The target was a carrier domain-containing protein from Xenorhabdus.

Target sequence: MTDPELKNWLIDYLTPYFQRHDIPIGVHVSFDSLGLDSSSRVTLIAQLEKVLQKKLDPILGYEYPTIQSLTEYILQSEQTS

Starting antibody Fv, numbered sequentially along each chain: VH: QVQLQESGPGLVKPSETLSLTCTVSGFSLDVDMLHWVRQAPGKGLEWLGVINPVGPAAYNTPFTSRLTISVDTSKNQFSLKLSSVTAADTAVYYCARSDISGNMHWGQGTLVTVSS VL: EIVLTQSPDFQSVTPKEKVTITCRASQSVSDYLHWYQQKPDQSPKLLIKHASTLASGIPSRFSGSGSGTDFTLTINSLEAEDAATYYCQQTGSPSRTFGQGTKLEIK

Predicted structure:
Amino acid sequence: MTDPELKNWLIDYLTPYFQRHDIPIGVHVSFDSLGLDSSSRVTLIAQLEKVLQKKLDPILGYEYPTIQSLTEYILQSEQTS
Amino acid sequence: QVQLQESGPGLVKPSETLSLTCTVSGFSLDVDMLHWVRQAPGKGLEWLGVINPVGPAAYNTPFTSRLTISVDTSKNQFSLKLSSVTAADTAVYYCARSDISGNMHWGQGTLVTVSS
Amino acid sequence: EIVLTQSPDFQSVTPKEKVTITCRASQSVSDYLHWYQQKPDQSPKLLIKHASTLASGIPSRFSGSGSGTDFTLTINSLEAEDAATYYCQQTGSPSRTFGQGTKLEIK
């Protein structure tokens, strides 16, 4: 799993939210600005669990609320897990 | 082995709604991104939209008022509806899925002709 | 909308020559630029993802470079089966777009 691969997946996943709010794609845009509510963030993390084939704490959608920060956490955790 | 197959009527009358279904076999629709792309005869590729099976869709800007993409995970299908068609909508329509690595898997395409 | 302009539109080439195709974006797409090959009556085939990463199963004679707005696809020793139309695609905006295409023919 590489940084570009995970960022691209997250961009694709969040594209409808970028489009709906008329926000240019950016990896530093907060999930709050994209309009992700609590259920949407839990769903995002659940989909990541399936794609990465590992367990993730749903709180990650709040602790790392941008594509950039979430990607950094996930890639760092792959190195230490 | 994953396969995608487009299906729907090959001929649609102007002003009506074009409806297509993509059926996926060998794979369950729950995580991958699902795309529709079209190509007018002799022309280039045109991206129409993407949908996540559990989330909303995004559409190419010119199509936002006419295009709906939807998923039925229980049937392993996703669909396209394009309203108010004209001859300019005559094209080969492809469905595709992208995986986490960015690899794309394409259907074989289906020609839809808009004609009276 | 991000417009991708490819150059050239058409090129007639001799086998074993080096071929270069360019794609210019109207605004930066970072490295979210991909290259596709399409042969007549076939579905598109991904060649290069993320500007420079070779897709699975693609011969090493294909390579990609660039970042931001200027991108290049290179075929270092053209084979007869490489006669096709090539498209760049950006995924750096919610509205994905393709370039107009570059058709390569064998001379």

All structures and binding effects described here were predicted by a model, not measured in experiments.

Round 1 combined heavy-chain N52F and Y59H with light-chain Y32Q and G92V, and the variant was predicted to bind far more weakly. In the starting CDR-H2, N52 had rested against target Y13 and Y59 had made a backbone hydrogen bond to target Q19. Light-chain Y32 had covered target I11, while G92 had grazed target I25. The variant could not be placed reliably on the target, so the loss could not be traced to any one mutation. The starting design remained the parent sequence.

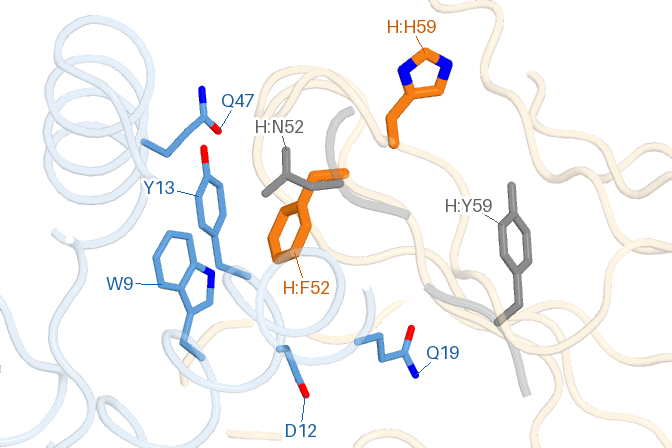
Heavy-chain N52F and Y59H near target W9, D12, Y13, Q19 and Q47, with old side chains in gray, new ones in orange and target residues in blue. Throughout, dashed lines are the polar contacts of just the one model drawn; the text follows the consensus of the predictions, so the two can differ.

Round 2 paired heavy-chain S98R with light-chain P94A and gave a large predicted gain. In CDR-H3, the short serine had hardly reached target D12, whereas arginine formed a salt bridge with it, joining the one from light-chain R96. In CDR-L3, alanine kept the proline's contact with target Q19 but gave up target F18 and I25. Heavy-chain V50 also gained contact with target T15, heavy-chain V54 met target Y13, and heavy-chain N52 hydrogen-bonded to that tyrosine's backbone. A second positive charge at the aspartate was a plausible cause, although neither mutation was tested alone. Both entered the parent sequence.

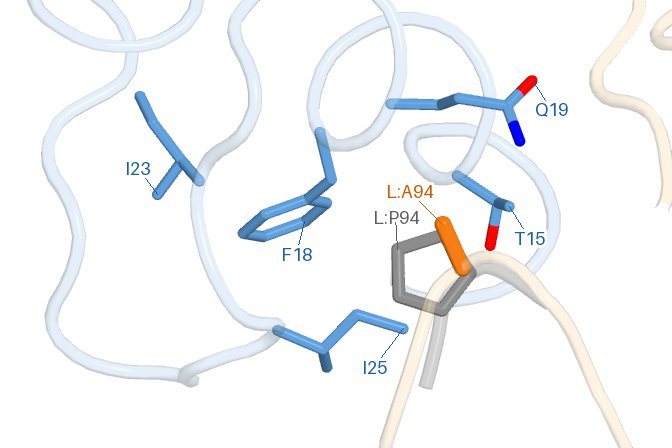
Light-chain P94A beside target T15, F18, Q19, I23 and I25.

In round 3, heavy-chain V54I and Y59F, both in CDR-H2, left predicted binding about the same. Valine had touched target Y13, T43 and Q47, and the larger isoleucine kept only T43. Phenylalanine preserved the hydrogen bond to target Q19, as suited a backbone interaction with no need for the tyrosine hydroxyl. Neither mutation was kept.

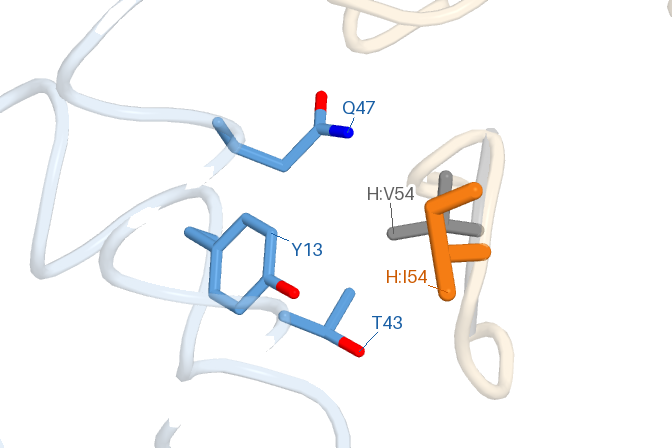
Heavy-chain V54I with target Y13, T43 and Q47.

Round 4 introduced heavy-chain M33F, P56H, R98I and S101R, which together were expected to hurt binding. Phenylalanine in CDR-H1 met target W9, D12 and Y13 just as methionine had, while histidine in CDR-H2 held target P16 but lost Y17. In CDR-H3, R101 reached target M1 and paired with target E5, but I98 had no charge to offer target D12 and made no lasting contact. Losing that salt bridge may have outweighed gaining the other, though some packing on target T15 and T43 also disappeared. The parent sequence stood.

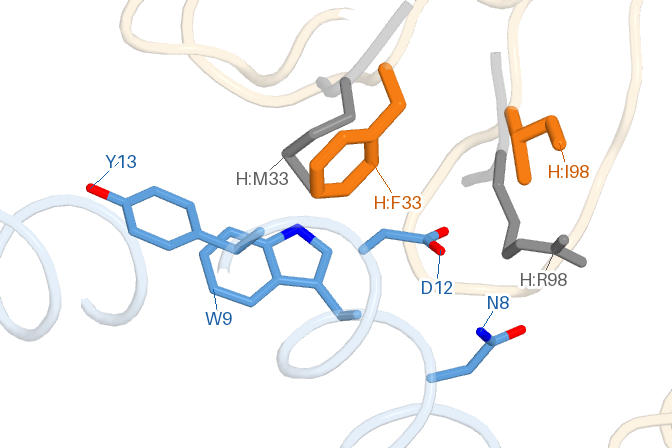
Heavy-chain M33F and R98I near target N8, W9, D12 and Y13.

With heavy-chain Y59Q and G102Y, the round 5 variant was expected to be a weaker binder. Glutamine maintained the backbone hydrogen bond to target Q19. In CDR-H3, tyrosine lay against target N8, where glycine had made no stable contact, and light-chain Y32 replaced light-chain H50 on that same residue. Heavy-chain V50 and A58 lost target T15 and Q19, respectively. The bulky ring may have displaced its neighbors, but its effect was not isolated, and both mutations were dropped.

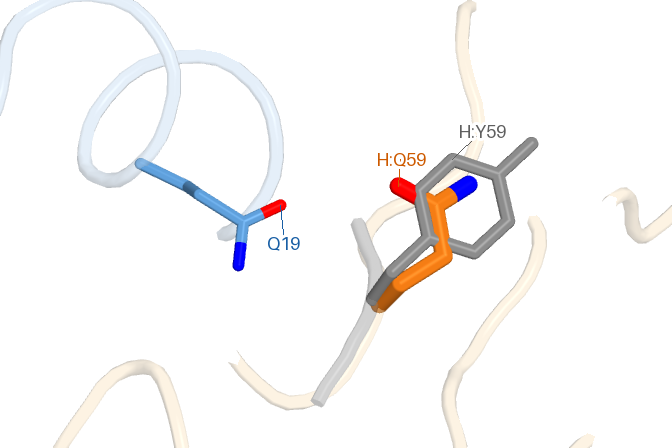
Heavy-chain Y59Q next to target Q19.

Round 6 tested heavy-chain M33F alone, and the result was a predicted loss. Both side chains sat against target W9, D12 and Y13, so the differences lay elsewhere. Heavy-chain V50 left target T15, heavy-chain N52 lost its hydrogen bond to the target Y13 backbone, and light-chain K49 lost its salt bridge to target E5. In this parent sequence, a rigid ring perhaps fitted less easily than the flexible methionine, which was retained.

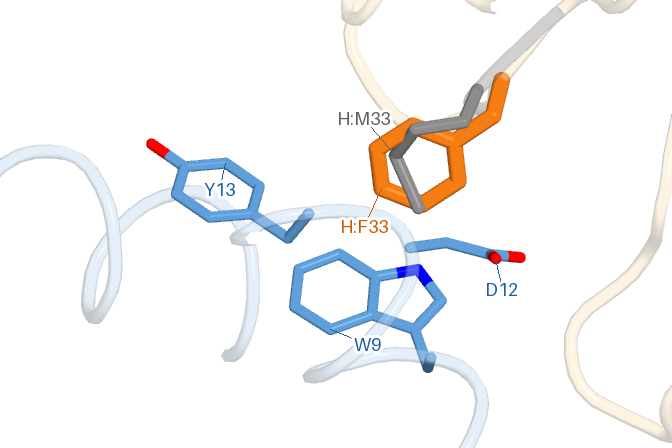
Heavy-chain M33F against target W9, D12 and Y13.

Heavy-chain P56A, in round 7, was predicted to bind more tightly. Alanine touched target P16 and Y17 as proline had. Nearby in CDR-H2, P53 came onto target Y13, while V54 withdrew from target Y13 and T43. Since the mutated residue kept the same partners, removing the proline ring may have let the loop settle more comfortably. The mutation joined the parent sequence.

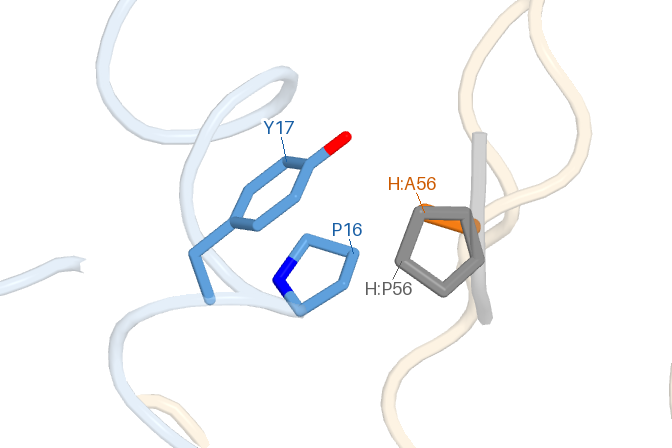
Heavy-chain P56A beside target P16 and Y17.

Round 8 brought together heavy-chain A56L and A58R with light-chain S93I and R96D, for a large predicted loss. The two CDR-H2 alanines had fitted against target T15, P16, Y17 and Q19. In CDR-L3, S93 had only skimmed target I25, but R96 had formed a salt bridge with target D12 and a hydrogen bond with target T15. No dependable complex emerged for the variant. An aspartate facing target D12 would be expected to repel it, and larger CDR-H2 side chains could have added crowding. All four mutations were discarded.

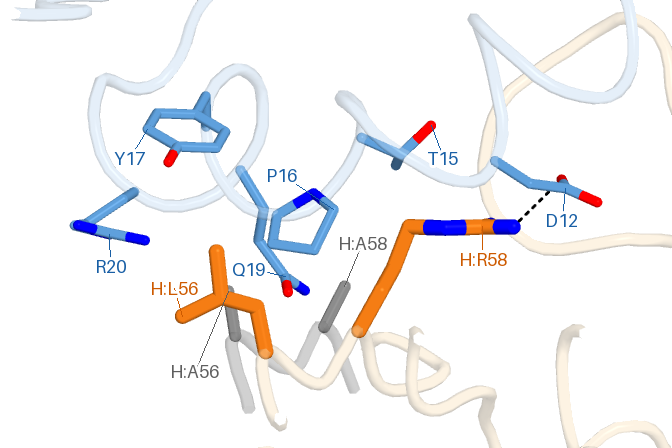
Heavy-chain A58R and A56L near target D12, T15, P16, Y17, Q19 and R20.

In round 9, heavy-chain S101R by itself made no appreciable difference to predicted binding. Serine had scarcely reached target E5, whereas arginine lay along it and formed a salt bridge. The cost of taking charged groups out of water and fixing a long side chain can offset such a pairing, and may have done so here. The parent sequence was unchanged.

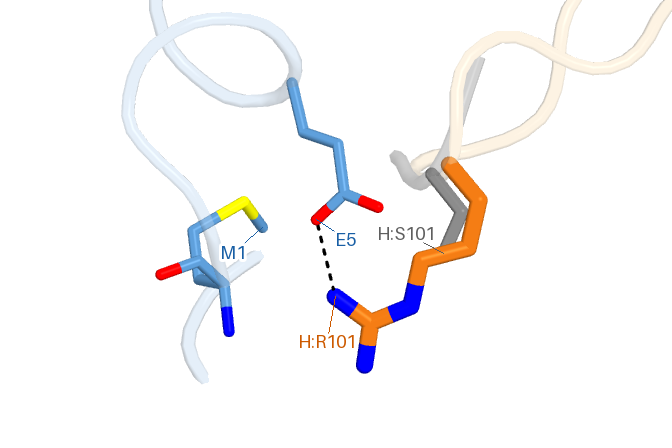
Heavy-chain S101R with target M1 and E5.

Round 10 combined heavy-chain M33F and N103D, and was expected neither to help nor to hurt. Phenylalanine again took over the contacts with target W9, D12 and Y13, and position 103 in CDR-H3 had no steady partner before or after. Heavy-chain V54 regained target Y13, while heavy-chain A56, A58 and I100 lost target Y17, Q19 and V51, respectively. These contacts did not explain why the pair was tolerated when M33F alone had not been, and the parent sequence had also changed in between. Neither mutation was adopted.

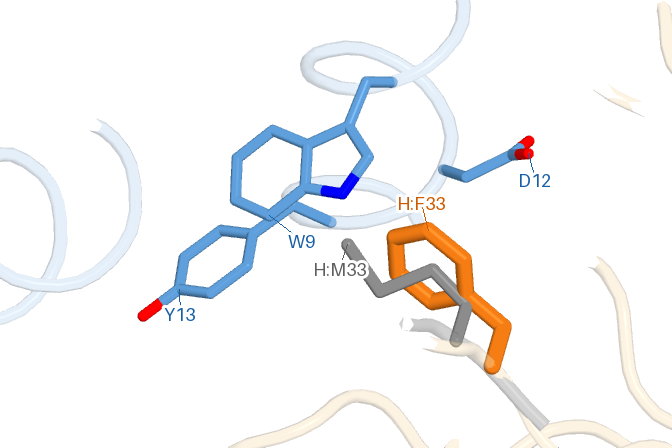
Heavy-chain M33F among target W9, D12 and Y13.

Heavy-chain M33K and light-chain K49H made up round 11, whose variant was expected to be a far weaker binder. Methionine had nestled among target W9, D12 and Y13, and K49, a framework residue, had paired with target E5. The modelled complex was too uncertain to show new contacts. Burying a charge beside two aromatic rings could have been costly even with an aspartate nearby, but the framework mutation may also have contributed. The pair was rejected.

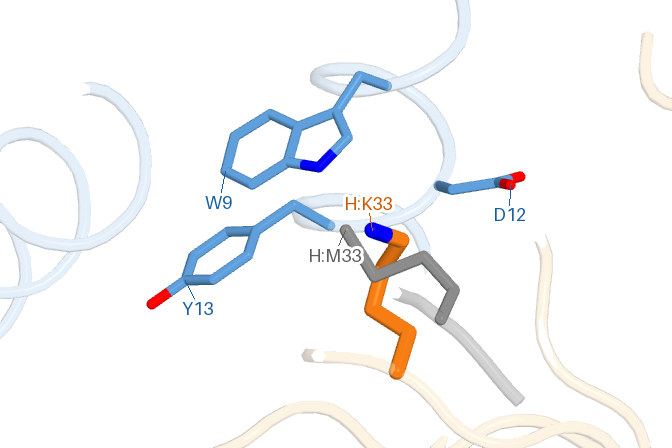
Heavy-chain M33K facing target W9, D12 and Y13.

Round 12 placed heavy-chain V31I and H35Y in CDR-H1, and predicted binding stayed roughly level. Isoleucine kept the valine's contacts with target K50 and V51 and added a backbone hydrogen bond to target W9. Tyrosine hydrogen-bonded to target D12 as histidine had. Heavy-chain V54 recovered target Y13 and T43, while light-chain K49 and H50 let go of target E5 and P4, respectively. Gains and losses appeared to balance, and the parent sequence stayed as it was.

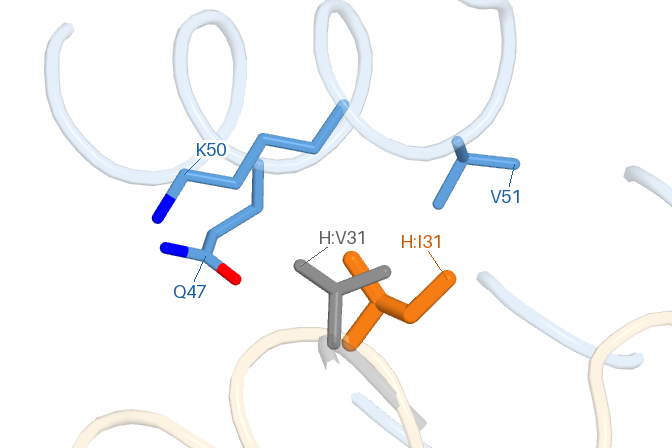
Heavy-chain V31I near target Q47, K50 and V51.

In round 13, light-chain G92A and S93N were expected to hurt binding greatly. Both CDR-L3 positions only brushed target I25, before and after, and the sole contact lost was the packing of light-chain R96 against target T15. That hardly accounted for so large an effect. Glycine permits backbone angles that alanine disfavors, so strain in the loop was one possibility. The mutations were not carried forward.

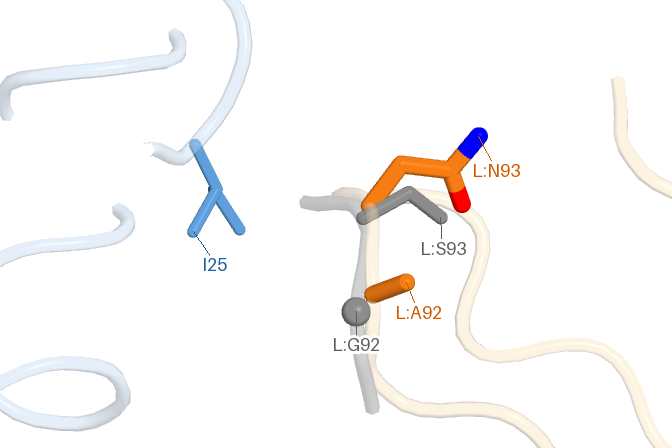
Light-chain G92A and S93N beside target I25.

The round 14 variant, with heavy-chain N52D, A56I, Y59F and R98K, was predicted to bind much more weakly. Asparagine had leaned on target Y13 and hydrogen-bonded to its backbone, whereas aspartate, which lacks the amide donor, was left almost out of contact. Lysine kept the salt bridge to target D12 but not the arginine's contact with target N8, and I56 and F59 retained their predecessors' partners. Heavy-chain P53 and I100 lost target Y13 and V51, respectively, and light-chain K49 lost target E5. N52D was a likely contributor, though it was not tested separately. The parent sequence was retained.

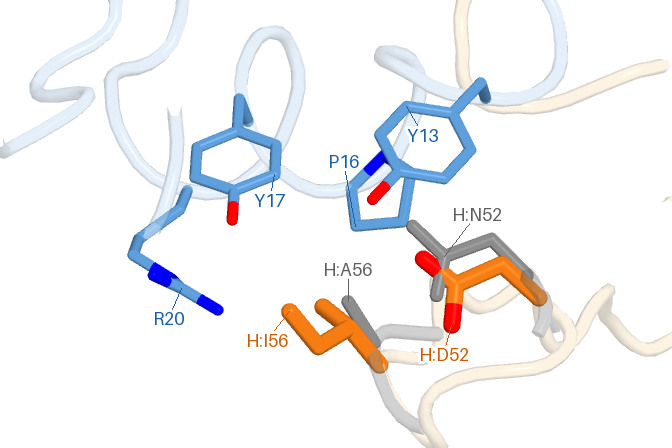
Heavy-chain A56I and N52D with target Y13, P16, Y17 and R20.

Round 15 combined heavy-chain M33F, L34N, S101R and G102Q, and the variant was expected to be a stronger binder. In CDR-H3, R101 formed its salt bridge with target E5, and Q102 reached target N8, which glycine had not engaged. In CDR-H1, F33 sat on target W9, D12 and Y13, while position 34 stayed without a steady contact. Heavy-chain V54 regained target Y13 and T43, and light-chain K49 and H50 lost target E5 and P4, respectively. Unlike the tyrosine of round 5, the slimmer glutamine left light-chain H50 on target N8, which suggested a better fit at that polar spot. No single mutation could be credited, and all four entered the parent sequence.

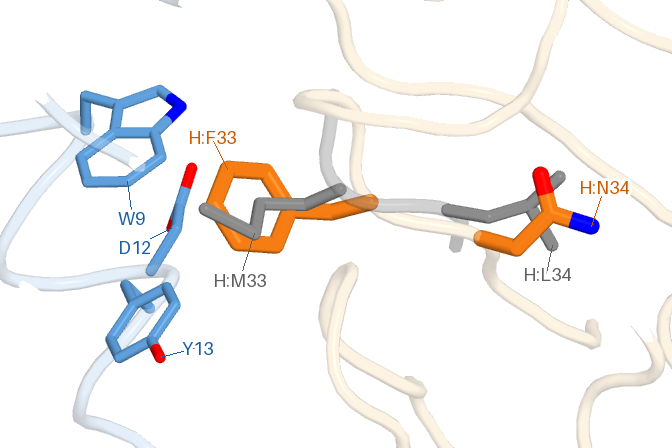
Heavy-chain M33F and L34N near target W9, D12 and Y13.

Round 16 made the reversion heavy-chain F33M, with essentially no predicted change. Methionine covered the same target W9, D12 and Y13, although heavy-chain I100 slipped off W9. The previous gain therefore seemed not to depend on phenylalanine. With S101R neutral on its own, that pointed toward L34N, G102Q or a joint effect. The parent sequence kept F33.

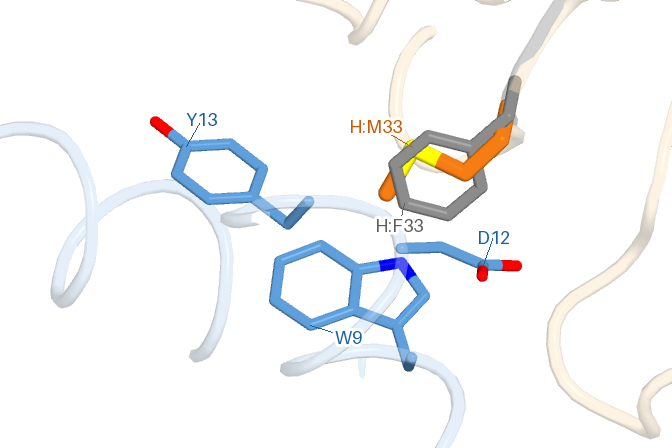
Heavy-chain F33M against target W9, D12 and Y13.

In round 17, heavy-chain V31A, Y59R and R101T with light-chain S95P produced a large predicted loss. Alanine, apparently too short, gave up the valine's packing on target K50 and V51, and the backbone hydrogen bond to target W9 went too. R59 still bonded to target Q19. Threonine lost the salt bridge to target E5, which light-chain K49 resumed. In CDR-L3, proline lost the serine's faint touch on target Q19, and neighboring A94 also left that residue. With several regions disturbed, the cause could not be localized, and the set was discarded.

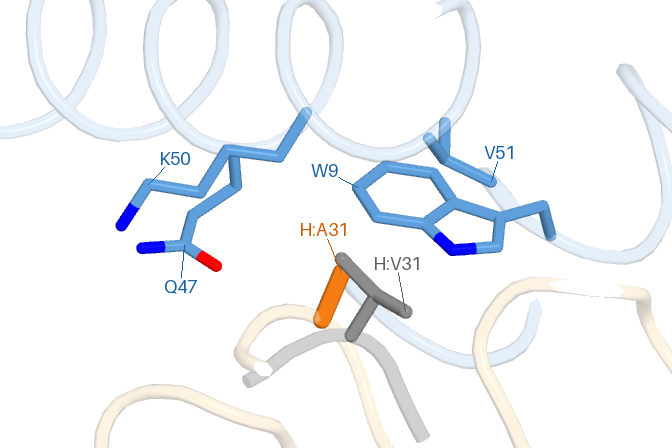
Heavy-chain V31A with target W9, Q47, K50 and V51.

The best design overall came from round 15 and was predicted to bind far more tightly than the start, with a confidently modelled interface. It carried heavy-chain M33F, L34N, P56A, S98R, S101R and G102Q, plus light-chain P94A.

Final sequence: VH: QVQLQESGPGLVKPSETLSLTCTVSGFSLDVDFNHWVRQAPGKGLEWLGVINPVGAAAYNTPFTSRLTISVDTSKNQFSLKLSSVTAADTAVYYCARRDIRQNMHWGQGTLVTVSS VL: EIVLTQSPDFQSVTPKEKVTITCRASQSVSDYLHWYQQKPDQSPKLLIKHASTLASGIPSRFSGSGSGTDFTLTINSLEAEDAATYYCQQTGSASRTFGQGTKLEIK

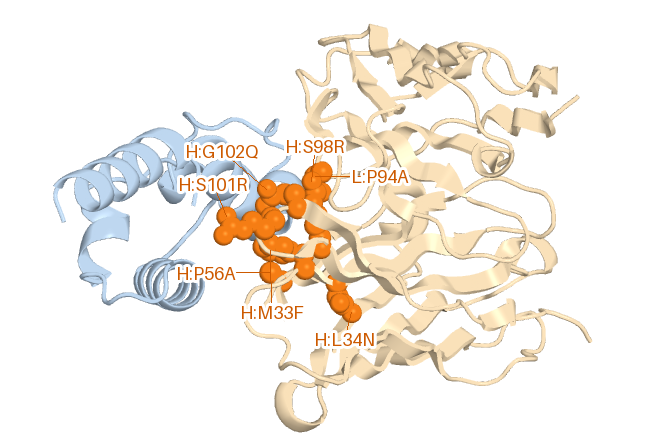
The whole final complex, with the target in pale blue, the binder in pale orange and side chains that differ from the start as orange spheres.

Taken together, the predictions favored arginines at heavy-chain 98 and light-chain 96, both paired with target D12. Around target W9 and Y13, they favored hydrophobic residues, with methionine or, in some backgrounds, phenylalanine at heavy-chain 33, supported by heavy-chain I100 and the hydrogen-bonding amide of heavy-chain N52. Small side chains at heavy-chain 56 and 58 suited the surface around target P16, and valine or isoleucine at heavy-chain 31 suited target K50 and V51. Heavy-chain 59 held target Q19 through a backbone bond that survived several substitutions. Heavy-chain Q102 at target N8 and R101 at target E5 were favored only as part of a combination.

The predictions disfavored variants that removed either positive charge at target D12, put a charge at heavy-chain 33 or 52, enlarged heavy-chain 56 or 58, or altered light-chain G92 and S93, although each of these warnings came from mutations made in groups.